# Shaping a nanobody against Streptomyces spore-associated protein A

The target, spore-associated protein A: MLGGVIAMAPTASAATQYGCPGKKIASYSVTERNEGFNLSNVYLYYDGATGKNCVVNRRTGLGEFGTRARLEVHLWAVGGQSASDVGNFAEQAGPISISAPGRCIRVKAVVHTVSGYYGDLEFGGFCG

The starting binder, a nanobody: EVQLVESGGGLVQAGGSLRLSCVASGITLSDRVLAWYRQPPGNERDWVATIYGRETAYADSVKGRFTVSRDNAKNTLYLQMNSLEPEDTATYYCWDKRSDIWGQGTLVTVSS

Modelled complex:
Amino acid sequence: MLGGVIAMAPTASAATQYGCPGKKIASYSVTERNEGFNLSNVYLYYDGATGKNCVVNRRTGLGEFGTRARLEVHLWAVGGQSASDVGNFAEQAGPISISAPGRCIRVKAVVHTVSGYYGDLEFGGFCG
Amino acid sequence: EVQLVESGGGLVQAGGSLRLSCVASGITLSDRVLAWYRQPPGNERDWVATIYGRETAYADSVKGRFTVSRDNAKNTLYLQMNSLEPEDTATYYCWDKRSDIWGQGTLVTVSS
Repeated sequence: MLGGVIAMAPTASAATQYGCPGKKIASYSVTERNEGFNLSNVYLYYDGATGKNCVVNRRTGLGEFGTRARLEVHLWAVGGQSASDVGNFAEQAGPISISAPGRCIRVKAVVHTVSGYYGDLEFGGFCG
Repeated sequence: EVQLVESGGGLVQAGGSLRLSCVASGITLSDRVLAWYRQPPGNERDWVATIYGRETAYADSVKGRFTVSRDNAKNTLYLQMNSLEPEDTATYYCWDKRSDIWGQGTLVTVSS
């Protein structure tokens, strides 16, 4: 008896990217506050198997990838769980994950560079 | 029963445009997290764009060229694809987060 996987039910990507399981559902740039260039990318993943949201904040080359400076990512469900990763990181803050069934999430990201650049970003929604 | 049906794929030359549609039945698309993914031949499925309310997000590879939108009256999700490149060749799928239901896919082939 063959496992009757004839229908193209897309298998959710089992791959973990940057430490986040599930599939990417959003990407936003954290831009430098004065000049507007991209310091980091914030990636949001959703894992249908666990119902968890996972986020990373990952430096770009202009965000001095590979050079340790303050980097933050914060993730919380409105009225629910929260997680944060804050430190002097060369590549990324996170991964961090929370479960938010039936709730909306918020993400905050902060980027500093050794050169003195700064950016932050807050976004939310993705309810349910 | 929830169903999502993609259409609008086809063969197009580089630089061209296509608009993909994803028609839903069994659900109303308003107030949902909806997304487009694509699976290039022989590769894993990649995220393309997401819409929730008036918020949109795009993969870097498609920013400025692709636009996701929703027409609630027609219960249809759209992906407008401009300035197509051969690297955009893939089967395109729509996805509804709440139901975790995928469409069957529509093939887009971009020739050089």

The site includes a target strand from Lys23 to Tyr28, nearby Tyr46, and the target's tail from Gly125 to Gly128. The nanobody meets it with framework residues and its three binding loops, CDR1, CDR2 and CDR3. Numbering is sequential along each chain and follows no antibody scheme.

All structures and binding effects here are computed estimates, untested by experiment. Each trial makes one or more replacements in the parent sequence, meaning the best binder so far.

## CDR1 and CDR2 along the strand and tail

Binder Val33 packs against target Phe126. Can p.Val33Asn be regarded as beneficial for engaging the target?

Prediction: No, it is highly detrimental. No reliable pose emerges, and Val33 stays. Asparagine may lack the compact, branched shape that fits against the aromatic ring.

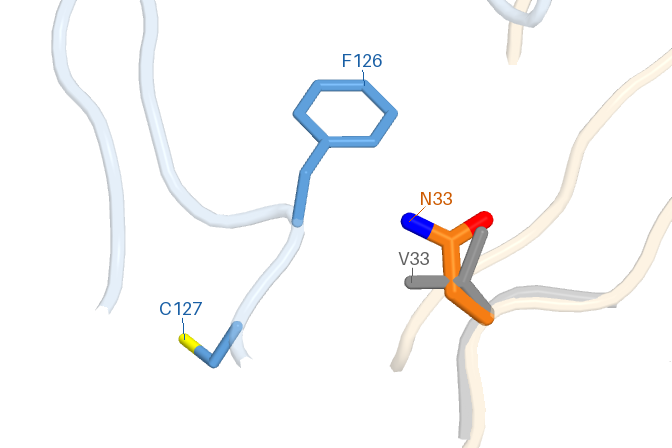
p.Val33Asn overlaid on the parent pose near target Phe126 and Cys127, with the old side chain gray, the new orange and target residues blue. These views use one predicted model apiece and draw its polar contacts as dashes; only those that persist from model to model count as bonds in the text.

Binder Thr50 hydrogen-bonds to the backbone of target Ile25, while binder Tyr58 grazes target Ser27. By your best estimate, does p.Thr50Val with p.Tyr58Phe strengthen, weaken or preserve binding?

Prediction: It weakens binding greatly. The binder has no convincing placement, and the pair is dropped. Valine resembles threonine without its hydroxyl, so a lost hydrogen bond is plausible, though neither replacement is isolated.

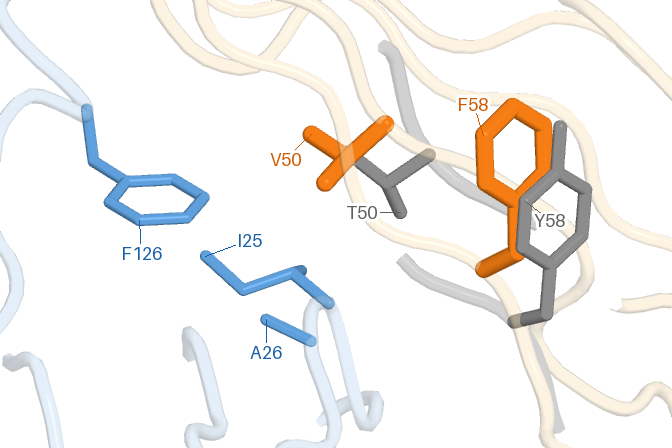
p.Thr50Val and p.Tyr58Phe with target Ile25, Ala26 and Phe126.

Binder Thr56 brushes target Tyr28, and binder Ala57 rests on target Ala26 and Tyr28. Could you say whether the binder attaches better after p.Thr56Ser and p.Ala57Leu?

Prediction: Yes, it attaches better, and this becomes the parent sequence. Ser56 makes no lasting contact, while Leu57 keeps alanine's partners and reaches target Phe126. The pose shifts: binder Glu55 gains a hydrogen bond to target Tyr28, and binder Tyr52 leaves target Cys127. Added nonpolar packing may help, but the credit belongs to the pair.

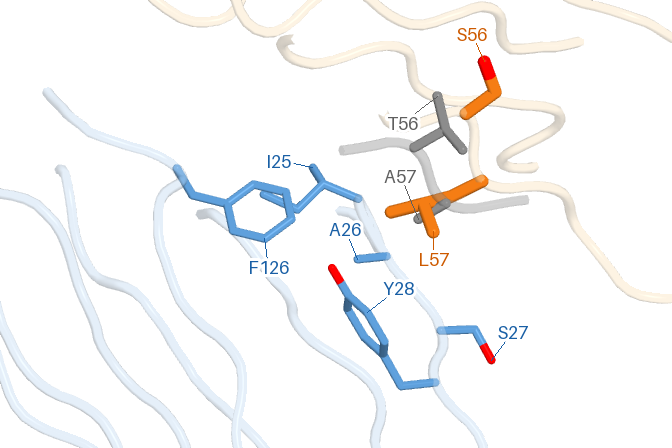
p.Thr56Ser and p.Ala57Leu with target Ala26, Tyr28 and Phe126.

Binder Thr50 has the backbone of target Ile25 as its hydrogen-bond partner. Can p.Thr50Leu be considered beneficial?

Prediction: No, it is strongly detrimental. The complex becomes uncertain, so threonine remains. Leucine's side chain cannot hydrogen-bond and may crowd the strand.

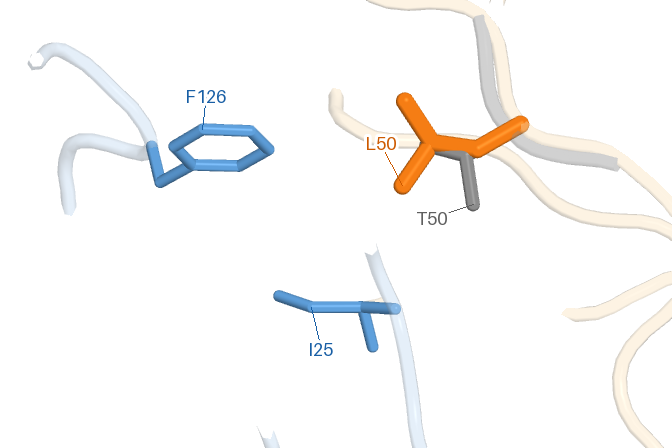
p.Thr50Leu overlaid on the parent pose near target Ile25 and Phe126.

Isoleucine shares the branching of binder Thr50, which bonds to target Ile25. Would you estimate that p.Thr50Ile strengthens, weakens or preserves binding?

Prediction: It weakens binding sharply. With no dependable pose, the variant is set aside. Valine, leucine and isoleucine all lack a hydroxyl, suggesting that this group matters here.

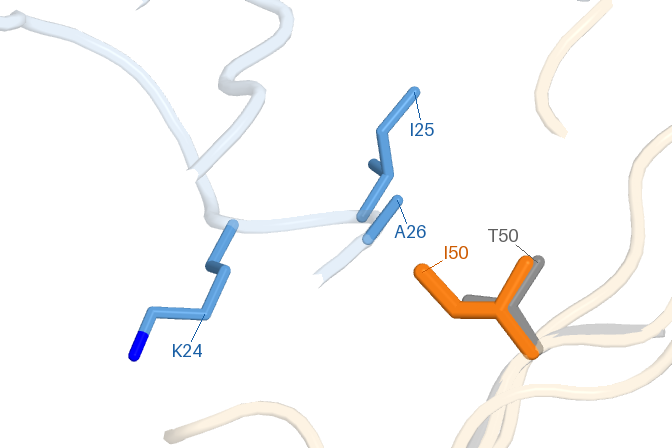
p.Thr50Ile overlaid on the parent pose near target Lys24, Ile25 and Ala26.

Back in CDR1, binder Val33 leans on target Phe126. Does the binder attach better after p.Val33Pro?

Prediction: No, it attaches far less well. Its placement is unresolved, and valine is kept. Proline removes a backbone hydrogen-bond donor and may distort this segment.

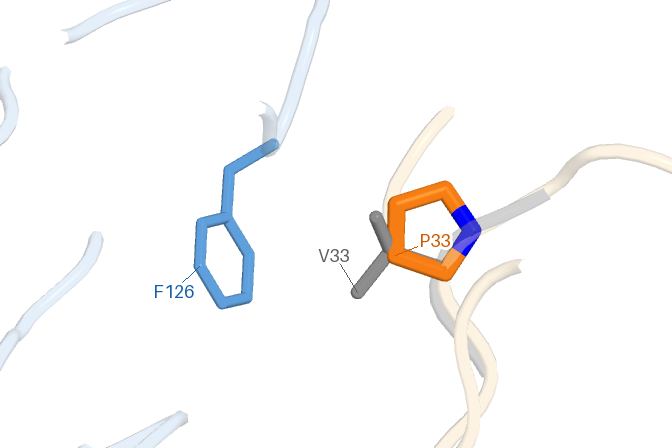
p.Val33Pro overlaid on the parent pose near target Phe126.

Binder Tyr52 lies against target Gly125 and Phe126, hydrogen-bonding to the latter's backbone; binder Ile101 has no consistent target contact. Can p.Tyr52Arg with p.Ile101Trp be regarded as beneficial?

Prediction: No, the pair is very detrimental. It yields no credible complex and is discarded. Flexible arginine may fit the tail poorly, or bulky tryptophan may disturb CDR3.

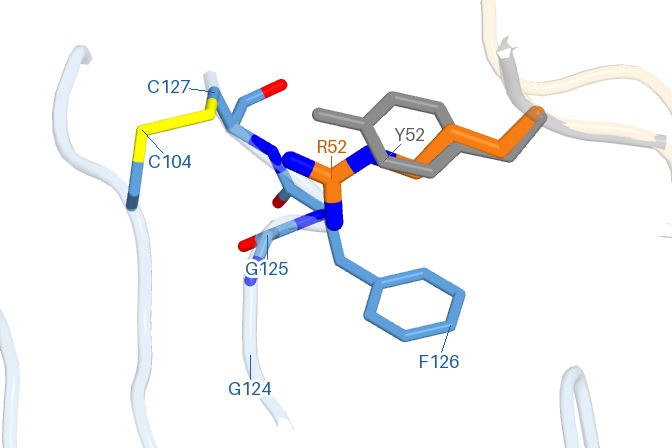
p.Tyr52Arg overlaid on the parent pose near target Gly125, Phe126 and Cys127.

Binder Leu57 touches target Ala26, Tyr28 and Phe126. What is your estimate: does p.Leu57Pro strengthen, weaken or preserve binding?

Prediction: It strengthens binding, and Pro57 enters the parent sequence. Proline keeps target Ala26 and Tyr28 but loses Phe126, so contacts do not explain the gain. Its ring might steady the binder's backbone in a useful shape.

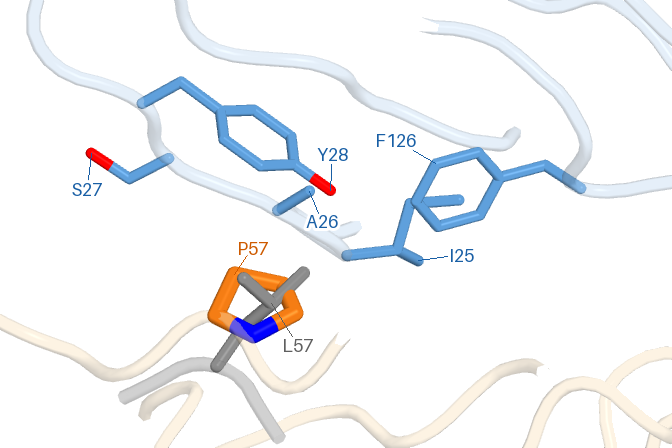
p.Leu57Pro with target Ala26, Tyr28 and Phe126.

## CDR3 and its neighbours around target Tyr46

Binder Tyr52 covers target Gly125 and Phe126. Binder Lys97 lies along target Tyr46 and hydrogen-bonds to the backbone of target Gly128. Could you say whether attachment improves after p.Tyr52Asp and p.Lys97Thr?

Prediction: No, the binder attaches much less well. No clear pose remains, and neither replacement is kept. Losing a ring or shortening lysine could each hurt, as could a more negative charge near the target's terminal carboxylate.

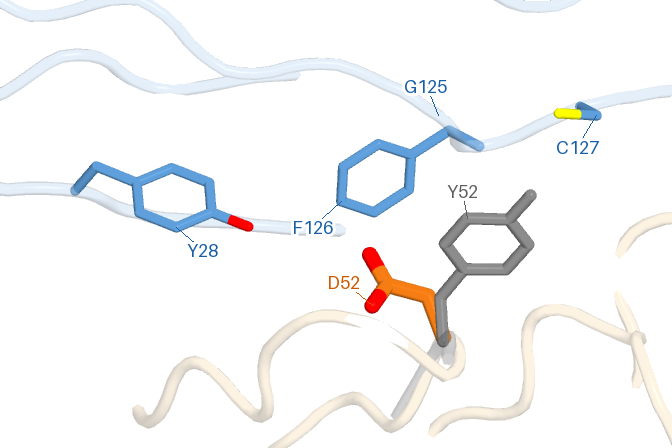
p.Tyr52Asp overlaid on the parent pose near target Gly125 and Phe126.

Binder Trp95 packs against target Lys23, Ile25 and Tyr46. Can p.Trp95Tyr be counted as beneficial?

Prediction: No, it is severely detrimental. The binder cannot be placed reliably, so Trp95 stays. Tyrosine is aromatic too, but its single ring probably cannot span the same patch.

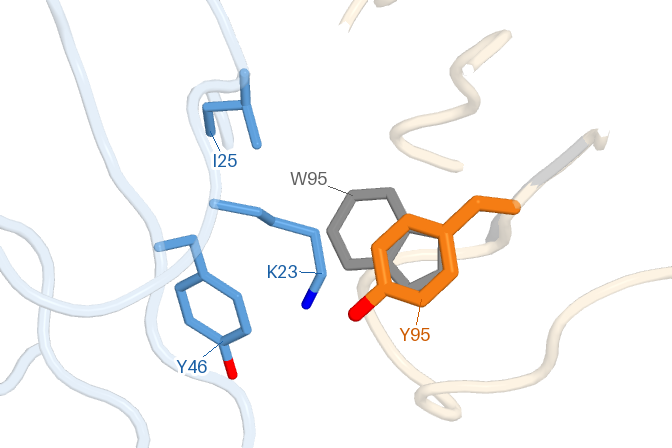
p.Trp95Tyr overlaid on the parent pose near target Lys23, Ile25 and Tyr46.

Binder Tyr58 skims target Ser27, while binder Lys97 engages target Tyr46 and Gly128. Would you expect p.Tyr58Phe with p.Lys97Asn to strengthen, weaken or preserve binding?

Prediction: It weakens binding greatly. The pose is uncertain, and the parent sequence stands. Asparagine may be too short to reach both of lysine's partners, but p.Tyr58Phe has not been tried alone and could contribute.

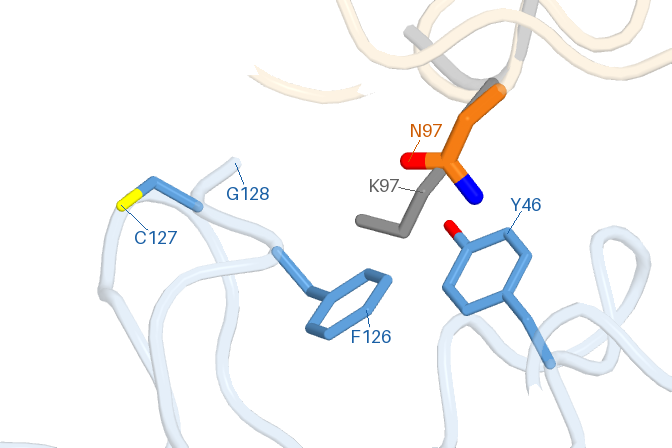
p.Lys97Asn overlaid on the parent pose near target Tyr46 and Gly128.

The double ring of binder Trp95 spans target Lys23, Ile25 and Tyr46. Does the binder attach better after p.Trp95Asn?

Prediction: No, it attaches far less well. No trustworthy arrangement appears, and tryptophan is retained. As with tyrosine, the likely cost is the loss of a broad packing surface.

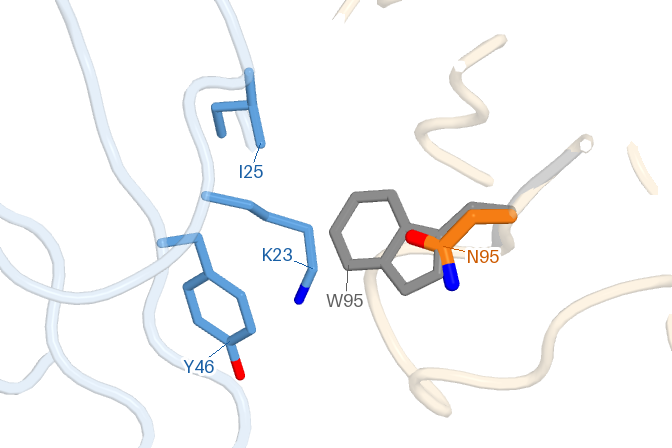
p.Trp95Asn overlaid on the parent pose near target Lys23, Ile25 and Tyr46.

## Around target Lys23 and Phe126

Binder Asp100 forms a salt bridge with target Lys23. Can p.Asp100Asn be regarded as beneficial?

Prediction: No, it is essentially inconsequential, and Asp100 stays. Asparagine gives up the salt bridge and rests against target Gly48, suggesting that the charge is dispensable.

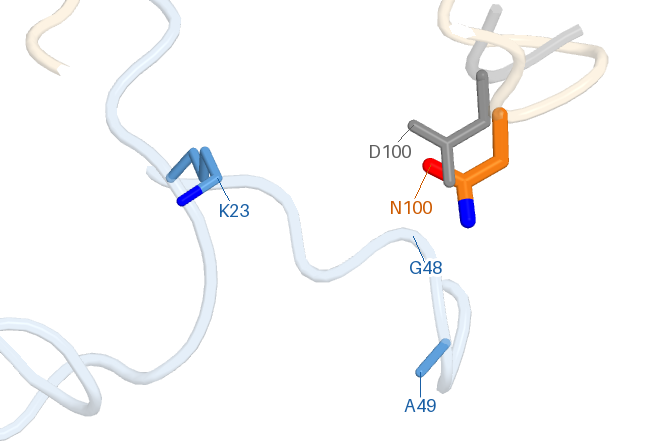
p.Asp100Asn with target Lys23, Gly48 and Ala49.

Binder Val33 sits against target Phe126. By your estimate, does p.Val33Thr strengthen, weaken or preserve binding?

Prediction: It roughly preserves binding, and the parent sequence is unchanged. Thr33 keeps that contact and hydrogen-bonds to the backbone of target Cys127. Binder Thr50 and Pro57 gain packing against target Phe126, as does binder Lys97 against target Ile25, without a net benefit. Threonine's valine-like shape probably explains why it is tolerated where asparagine and proline are not.

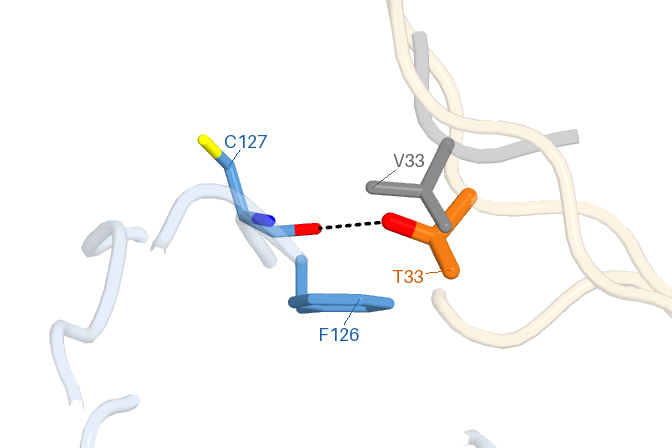
p.Val33Thr with target Phe126 and Cys127.

Binder Tyr52 rests on target Gly125 and Phe126. Could you say whether the binder attaches better after p.Tyr52His?

Prediction: Yes, it attaches far better, and His52 joins the parent sequence. Histidine keeps both contacts and hydrogen-bonds to the backbone of target Phe126, while binder Glu55 loses its bond to target Tyr28. Tyrosine also bonds to that backbone in an earlier parent, so the advantage may lie in how the smaller ring fits.

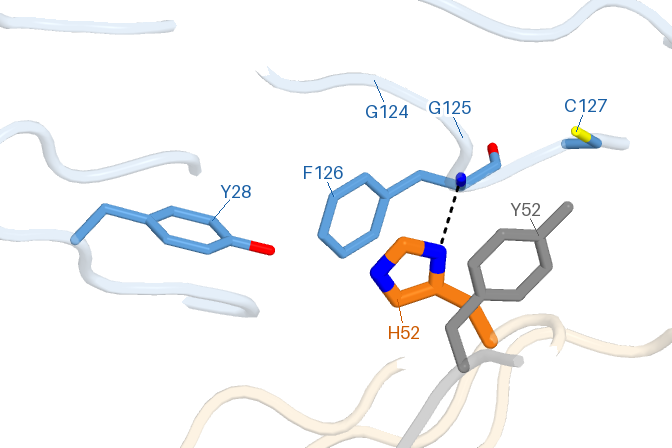
p.Tyr52His with target Tyr28, Gly125 and Phe126.

Binder Asp100 still pairs with the charge of target Lys23. Can p.Asp100Leu be considered beneficial?

Prediction: No, it is detrimental, and it is not kept. Like asparagine, leucine trades the salt bridge for contact with target Gly48, so contacts do not explain their different outcomes. A small polar side chain may suit this spot better than a larger, oily one.

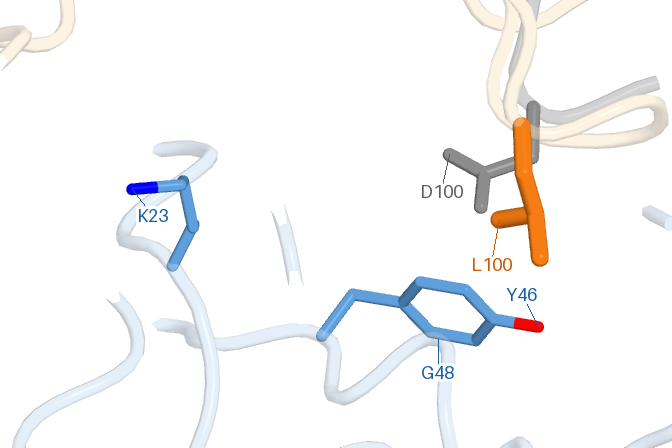
p.Asp100Leu with target Lys23, Tyr46 and Gly48.

## The whole interface

The best design carries p.Tyr52His, p.Thr56Ser and p.Ala57Pro. Its interface is modelled with confidence, and it is predicted to bind far better than the starting nanobody.

Its sequence: EVQLVESGGGLVQAGGSLRLSCVASGITLSDRVLAWYRQPPGNERDWVATIHGRESPYADSVKGRFTVSRDNAKNTLYLQMNSLEPEDTATYYCWDKRSDIWGQGTLVTVSS

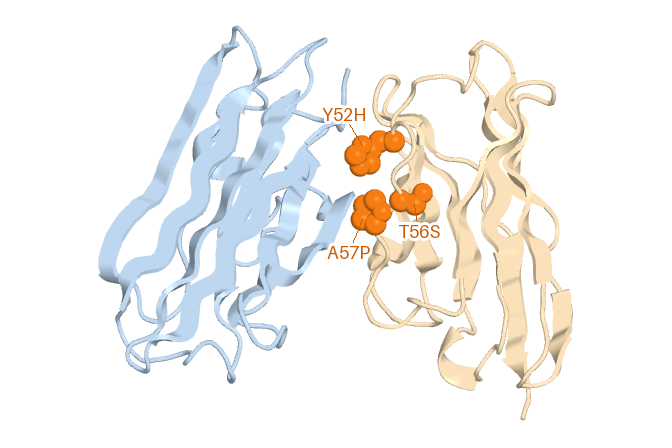
The final complex, with the target pale blue, the binder pale orange and side chains that differ from the start as orange spheres.

Along the target's tail, the predictions favor histidine at binder position 52, combining packing with a backbone hydrogen bond, and compact, branched valine or threonine at 33. Along the strand, they favor binder Thr50 for its bond to target Ile25, and Pro57 against target Ala26 and Tyr28.

Around target Tyr46, they favor the binder's broad Trp95 and probably its long Lys97, which is only ever replaced alongside another residue. Binder position 100 accepts aspartate or asparagine. Framework residues Tyr37, Trp47 and Trp102 also hold the target strand in the models, though no trial tests them.

The predictions argue against nonpolar replacements at binder positions 50 and 100, asparagine or proline at 33, and smaller side chains at 95. Charged residues at 52 also look risky, although that evidence comes only from paired replacements.